# Mutations in a minibinder against an integrase SAM-like N-terminal domain

The binder covers a mostly helical surface of the target, an integrase SAM-like N-terminal domain-containing protein from Gammaproteobacteria. Aromatic and aliphatic side chains lie there alongside glutamates, threonines and asparagines. All structures and binding effects described here are computed, and none is measured.

Target sequence: MITEKINKKPIIAEMREVMRRMNYAYKTENTYCDWVKRFIKFSGMKDRSELFEDSESKVETFLTDLTVRQNVAASTQNQAFNALVFLYKPKSKNRTTQPKKYQSKS

Starting 94-residue binder: DEDDDDEDEFAENNPLLFFIDDEDFRELRRLLRLLRIYLAELQELAQEAKERKENGEDSDDWFEALEEIRQKIKNIRRQIREAIKRVFKEAREQ

Structure prediction before any mutation:
Amino acid sequence: MITEKINKKPIIAEMREVMRRMNYAYKTENTYCDWVKRFIKFSGMKDRSELFEDSESKVETFLTDLTVRQNVAASTQNQAFNALVFLYKPKSKNRTTQPKKYQSKS
Amino acid sequence: DEDDDDEDEFAENNPLLFFIDDEDFRELRRLLRLLRIYLAELQELAQEAKERKENGEDSDDWFEALEEIRQKIKNIRRQIREAIKRVFKEAREQ
């Protein structure tokens, strides 16, 4: 698809910009972007609009594959899902309400 | 190549922020574990049914058991999609 050369930002670049505005740690930014890249490749998506077609099914299938075929740890699955939730947060009515919860807090 | 301590190191150095203690997130994790259990059960039942058929045993009860577990899996996958939808709705409203 050649029309993307007039697109202002790829999805990943846009994610990085948003995460930097929200003061995410650099390692977290890289981890989320890596998960989104893997999700896009796994789902075979070639156009941005495909992210919003059957999104729940695509996410379910991806997470199922991580659990069943790759047997990833629970913390890894949490990372993947959090990255996808961030990706699909469609439009913030505000800045995020405050990123403050994490599971390592037991 | 899969015993990866990098994931543990990441958790220690960069805490995960969004949605970790959300009830729907916990429900999603529970459903994904349950799906794994049912898929393993389906695989075992399908293998056993195949062996009995190859041995010439007439066994309609194995097909009924397979169908029952397939319906459980279908229901769990639907519940997973619904849980994902609720989490996305909450994220949008925040």
């Amino acid at each position: 698809m050649i029309t993307e050369k007039i697109n202002k930002k790829p999805i990943i670049a846009e994610m990085r910009e948003v995460m930097r505005r929200m003061n995410y740690a650099y390692k977290t930014e890289n981890t989320y972007c890596d998960w989104v890249k893997r999700f896009i490749k796994f789902s075979g998506m070639k156009d941005r609009s495909e992210l919003f077609e059957d999104s729940e099914s695509k996410v379910e299938t991806f997470l199922t594959d991580l659990t069943v075929r790759q047997n990833v740890a629970a913390s890894t699955q949490n990372q993947a899902f959090n990255a996808l939730v961030f990706l699909y947060k469609p439009k913030s009515k505000n800045r995020t309400t405050q990123p403050k919860k994490y599971q390592s807090k037991s | 190549d899969e015993d990866d301590d990098d994931e543990d190191e990441f958790a220690e150095n960069n805490p995960l922020l969004f949605f970790i203690d959300d009830e729907d997130f916990r429900e999603l994790r529970r459903l994904l574990r349950l799906l794994r259990i049912y898929l393993a059960e389906l695989q075992e039942l399908a293998q056993e049914a195949k062996e009995r058929k190859e041995n010439g045993e007439d066994s309609d009860d194995w097909f009924e058991a397979l169908e029952e577990i397939r319906q459980k899996i279908k229901n769990i996958r639907r519940q997973i999609r619904e849980a994902i939808k609720r989490v996305f709705k909450e994220a949008r409203e925040q």

Initially, binder helix 2 places F25 and L28 against target F81 and extends along target L63, T64, T67, V68 and N71. Helix 3 covers target E56, V59, E60, V85 and Y88. Each variant is built on the baseline, the best design so far, and compared with it.

## F10Y and F88I

When F10Y and F88I are modeled, the stability of the complex is essentially unaffected. Binder position 10 loses target K27, and the smaller I88 keeps target Y88 but loses V59 and V85. New contacts in the shifted pose may compensate: binder L16 reaches target N82, and binder F19 reaches target F86 and K89. Neither mutation is kept.

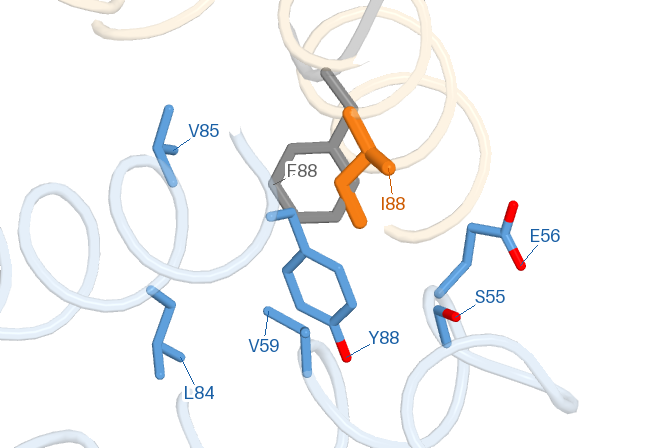
F88I, with the old side chain gray, the new one orange, and target residues including V59, V85 and Y88 blue. Dashes in these pictures mark polar contacts in a single prediction; the discussion ignores those that don't recur across predictions.

## E9L and F88Y

Weaker binding is computed for E9L with F88Y, and both are discarded. Binder E9 has no lasting contact, whereas F88 rests against target V59, V85 and Y88. The variant cannot be placed reliably, so its contacts are unknown.

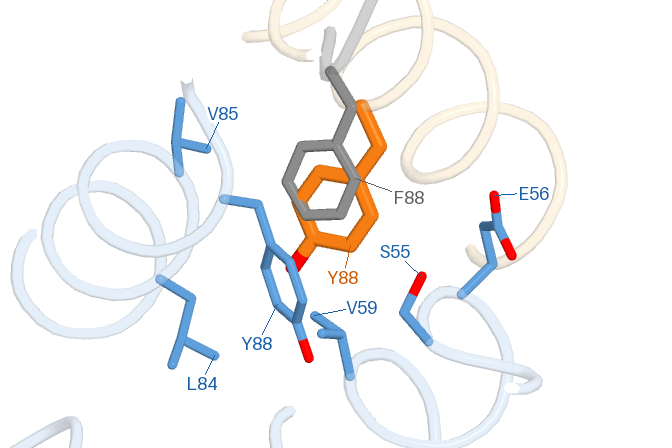
F88Y beside target V59, L84, V85 and Y88.

## E7Q and I84R

Predicted binding under E7Q and I84R is impaired, so the baseline stands. Binder E7 makes no steady contact, while I84 lies against target E56, V59 and E60. Arginine may fit this space poorly despite the nearby acids, but the pose is uncertain and neither mutation is isolated.

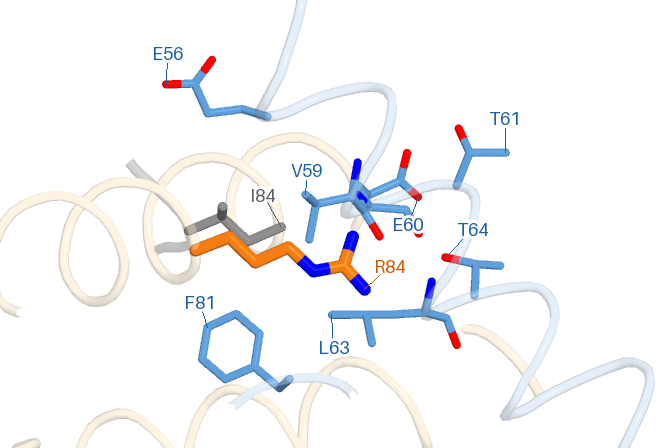
I84R, overlaid on the baseline pose, near target E56, V59 and E60.

## F18N and F25L

Modeling F18N with F25L leaves the complex about as stable, and neither is retained. Binder position 18 loses a marginal contact with target N82, and position 25 keeps target F81 but loses N78. The pose shifts, bringing binder P15 onto target Y24. Leucine seems an adequate nonpolar partner for F81 here.

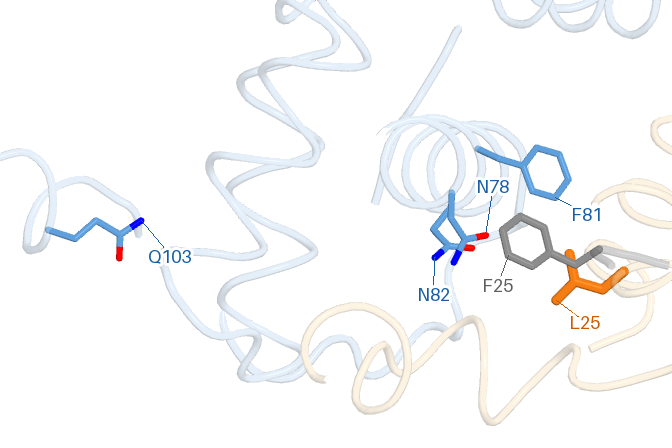
F25L beside target N78, F81 and N82.

## F19L

Computed binding is essentially unaltered by F19L, which is not kept. Binder F19 has no persistent contact, and leucine only grazes target V85 in a shifted pose, apparently adding little.

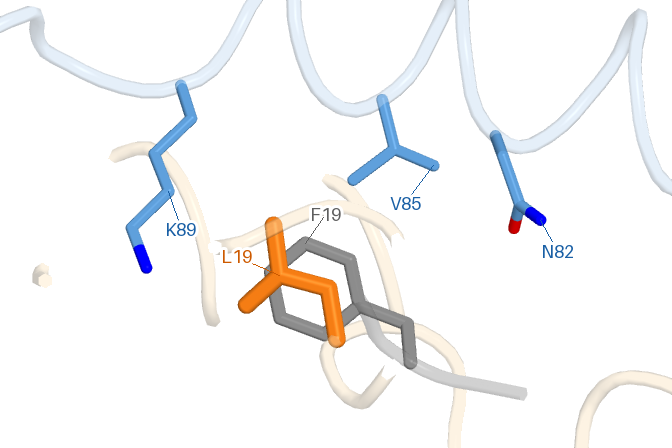
F19L near target N82, V85 and K89.

## I80H

Under I80H, binding is predicted to suffer, and isoleucine stays. Binder I80 lies against target E60, whereas the variant has no dependable pose. A polar ring may be a poor substitute for this aliphatic packing.

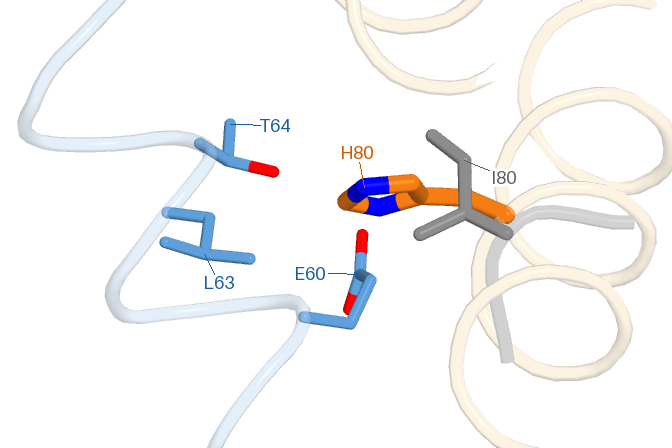
I80H near target E60, L63 and T64.

## L28F

When L28F is modeled, complex stability hardly changes, and the baseline stands. Although the pose shifts, both side chains touch only target F81, so the larger ring finds no new partner.

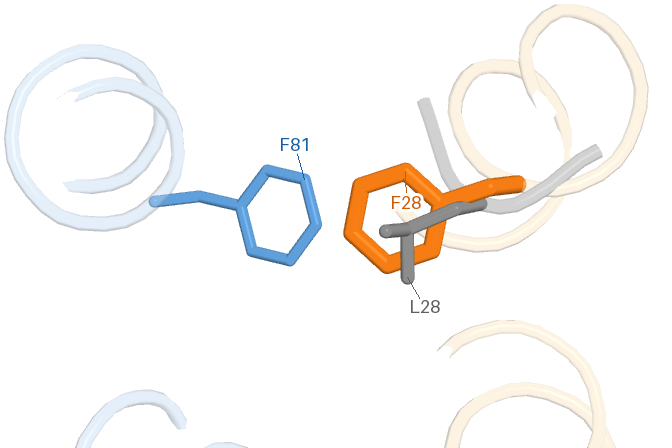
L28F beside target F81, with the old binder overlaid on the new pose.

## F88Y

The computation gives weaker binding for F88Y alone, which is rejected. The contacts of binder F88 with target V59, V85 and Y88 give way to an uncertain pose. Tyrosine adds only a hydroxyl, suggesting that this nonpolar site accommodates the extra polarity or length poorly.

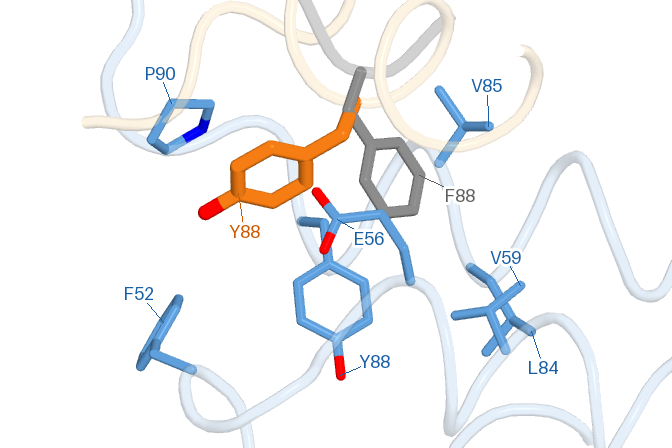
F88Y, overlaid on the baseline pose, among target V59, L84, V85 and Y88.

## L28F and K85R

Predicted binding under L28F and K85R is improved, and both enter the baseline. Binder F28 now reaches target L63 and Q77 as well as F81, while R85 adds a salt bridge to the existing contact with target E56. In the shifted pose, binder F25 gains target A74 and Q77, and binder R29 hydrogen-bonds to target T67, although some packing by binder L32, R77 and R81 is lost. Since L28F alone is neutral, K85R probably contributes, by itself or jointly with it.

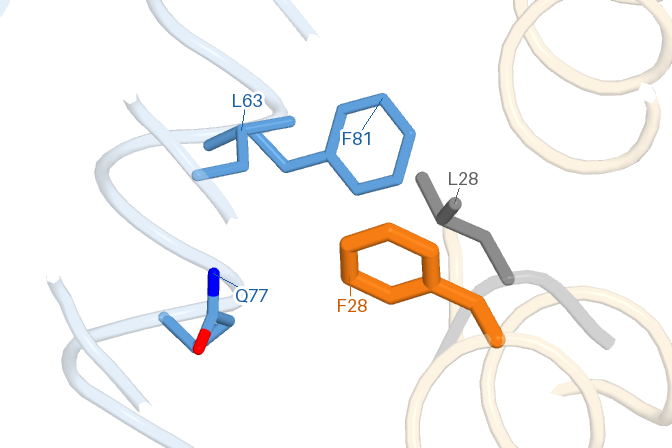
L28F beside target L63, Q77 and F81.

## I20H

With I20H, the modeled complex is destabilized, so the mutation is dropped. Binder I20, in the loop before helix 2, touches target F81. Histidine holds no steady contact and the binder sits differently, suggesting that a nonpolar residue helps anchor this loop.

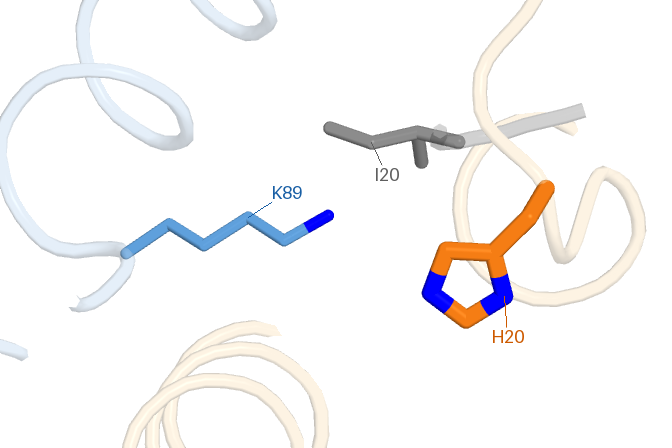
I20H and target K89, with the old binder overlaid on the new pose.

## R36L and E93Y

Much weaker binding is computed for R36L with E93Y, and neither is kept. Binder R36 touches target V68 and hydrogen-bonds to N71, while binder E93 has no stable partner. Leucine's side chain cannot form that bond, a plausible cause, though the mutations are paired and the pose is unresolved.

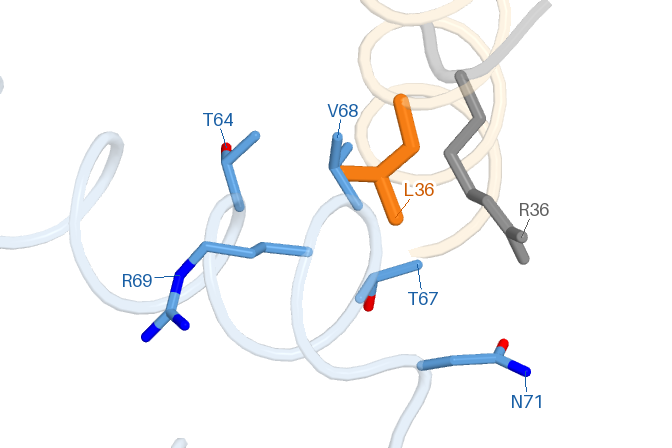
R36L, overlaid on the baseline pose, near target T67, V68 and N71.

## D1N and A91L

Binding under D1N and A91L is expected to be impaired, and both are discarded. Binder position 1 remains unengaged. Binder A91 only brushes target V85 and K89, whereas leucine presses against K89. Its bulk may drive the accompanying shift, which adds contacts elsewhere but separates binder I20 from target F81 and binder F25 from target A74 and Q77.

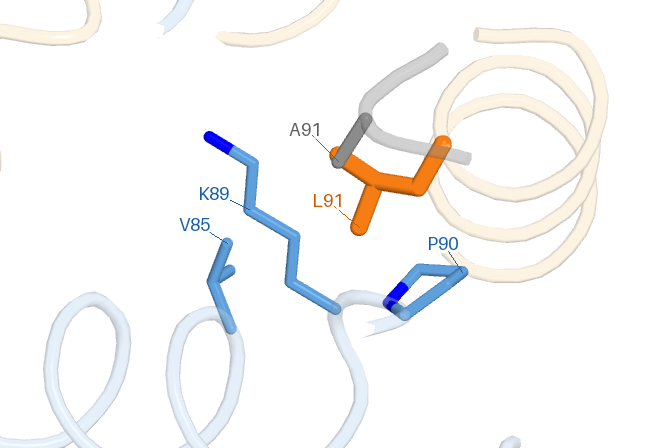
A91L near target V85, K89 and P90, with the old binder overlaid on the new pose.

## D8K

When D8K is modeled, the complex is destabilized, and aspartate stays. Neither side chain holds a target contact, so local packing offers no explanation. The pose shifts: binder I84 gains target E56, but binder I20 and F25 lose the same contacts as in the preceding variant.

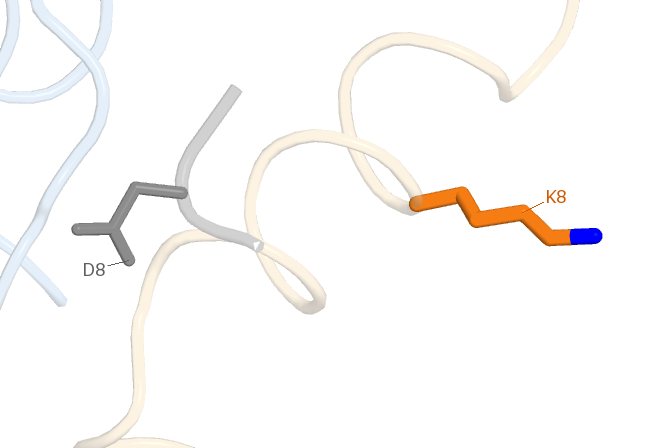
D8K, with the old binder overlaid on the new pose and no target residue close enough to draw.

## I20E and R81Y

Computed binding is far weaker for I20E with R81Y, and both are rejected. Binder position 20 loses target F81, position 81 moves from target E60 to E56 and S57, and helix 2 loses target A74 and Q77. Either placing a charge at a nonpolar contact or removing a positive charge near glutamates could be responsible.

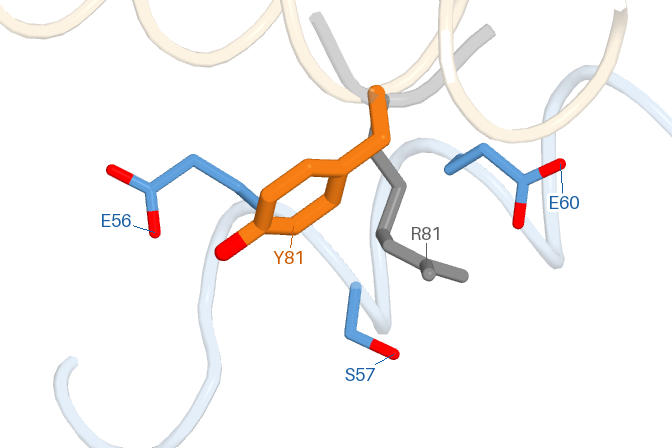
R81Y beside target E56, S57 and E60.

## R36K

Under R36K, predicted binding improves, making this the baseline. Like arginine, lysine touches target V68 and hydrogen-bonds to N71, though it no longer packs against the latter. The slimmer side chain may suit the shifted pose, but the contacts do not explain the gain.

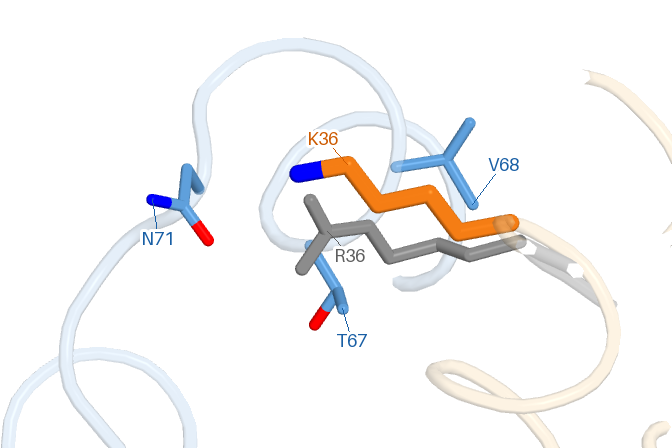
R36K beside target T67, V68 and N71.

## P15I and R81N

Modeling P15I with R81N strongly destabilizes the complex, and neither is retained. Binder P15 has no steady contact, while R81 forms a salt bridge with target E60. No reliable pose emerges. Short, neutral asparagine cannot make that bridge, though replacing proline may also disturb the loop.

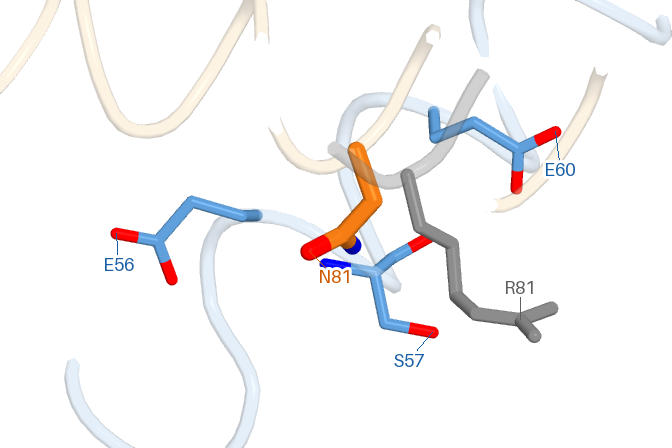
R81N near target E56, S57 and E60.

## D6V and I20V

Tighter binding is computed for D6V with I20V, and both are kept. Binder position 6 stays unengaged. V20 preserves the contact with target F81 and adds packing and a backbone hydrogen bond to N82. Binder F19 gains target F86, while binder F28 and L35 lose target Q77 and V68, respectively. The smaller valine may let the loop settle closer, although I20V is not tested alone.

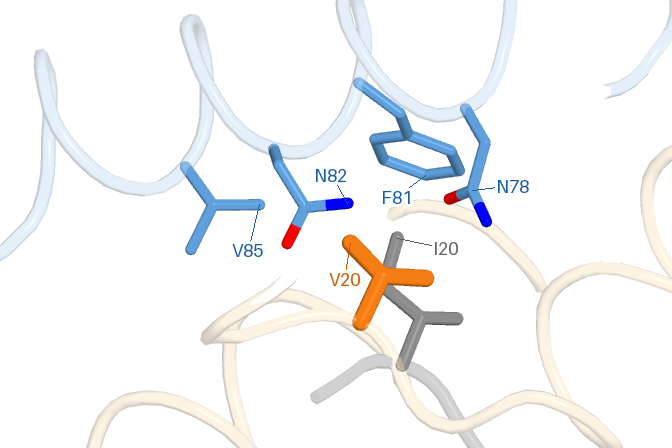
I20V beside target N78, F81, N82 and V85.

## The design with D6V, I20V, L28F, R36K and K85R

The best design overall carries these five mutations and is predicted to bind far better than the start, with a confidently modeled interface.

Final sequence: DEDDDVEDEFAENNPLLFFVDDEDFREFRRLLRLLKIYLAELQELAQEAKERKENGEDSDDWFEALEEIRQKIKNIRRQIREAIRRVFKEAREQ

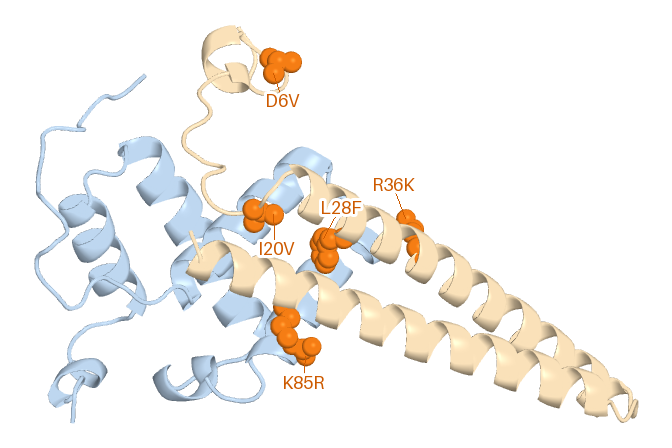
The final complex, with the target pale blue, the binder pale orange and the mutated side chains as orange spheres.

## What the predictions favor

The predictions favor nonpolar coverage of target F81, supplied by binder V20, F25, F28, I84, V87 and F88. Binder F88 also spans target V59, L84, V85 and Y88. In paired mutations, isoleucine is tolerated at binder position 88 and leucine at 25. The binder loop lies close to the surface, with residues 18 to 20 making backbone hydrogen bonds to target N82.

Around this core, long basic side chains are favored. Binder R77 and R81 pair with target E60, and binder R85 with target E56. Binder R29 hydrogen-bonds to target T67 and Q77, and lysine is preferred at binder position 36, against target V68.

The predictions argue against histidine at binder positions 20 and 80, tyrosine at 88 and lysine at 8. Less certainly, because the evidence comes from paired mutations, they disfavor charge at 20 or 84, leucine at 36 or 91, and loss of the arginine at 81.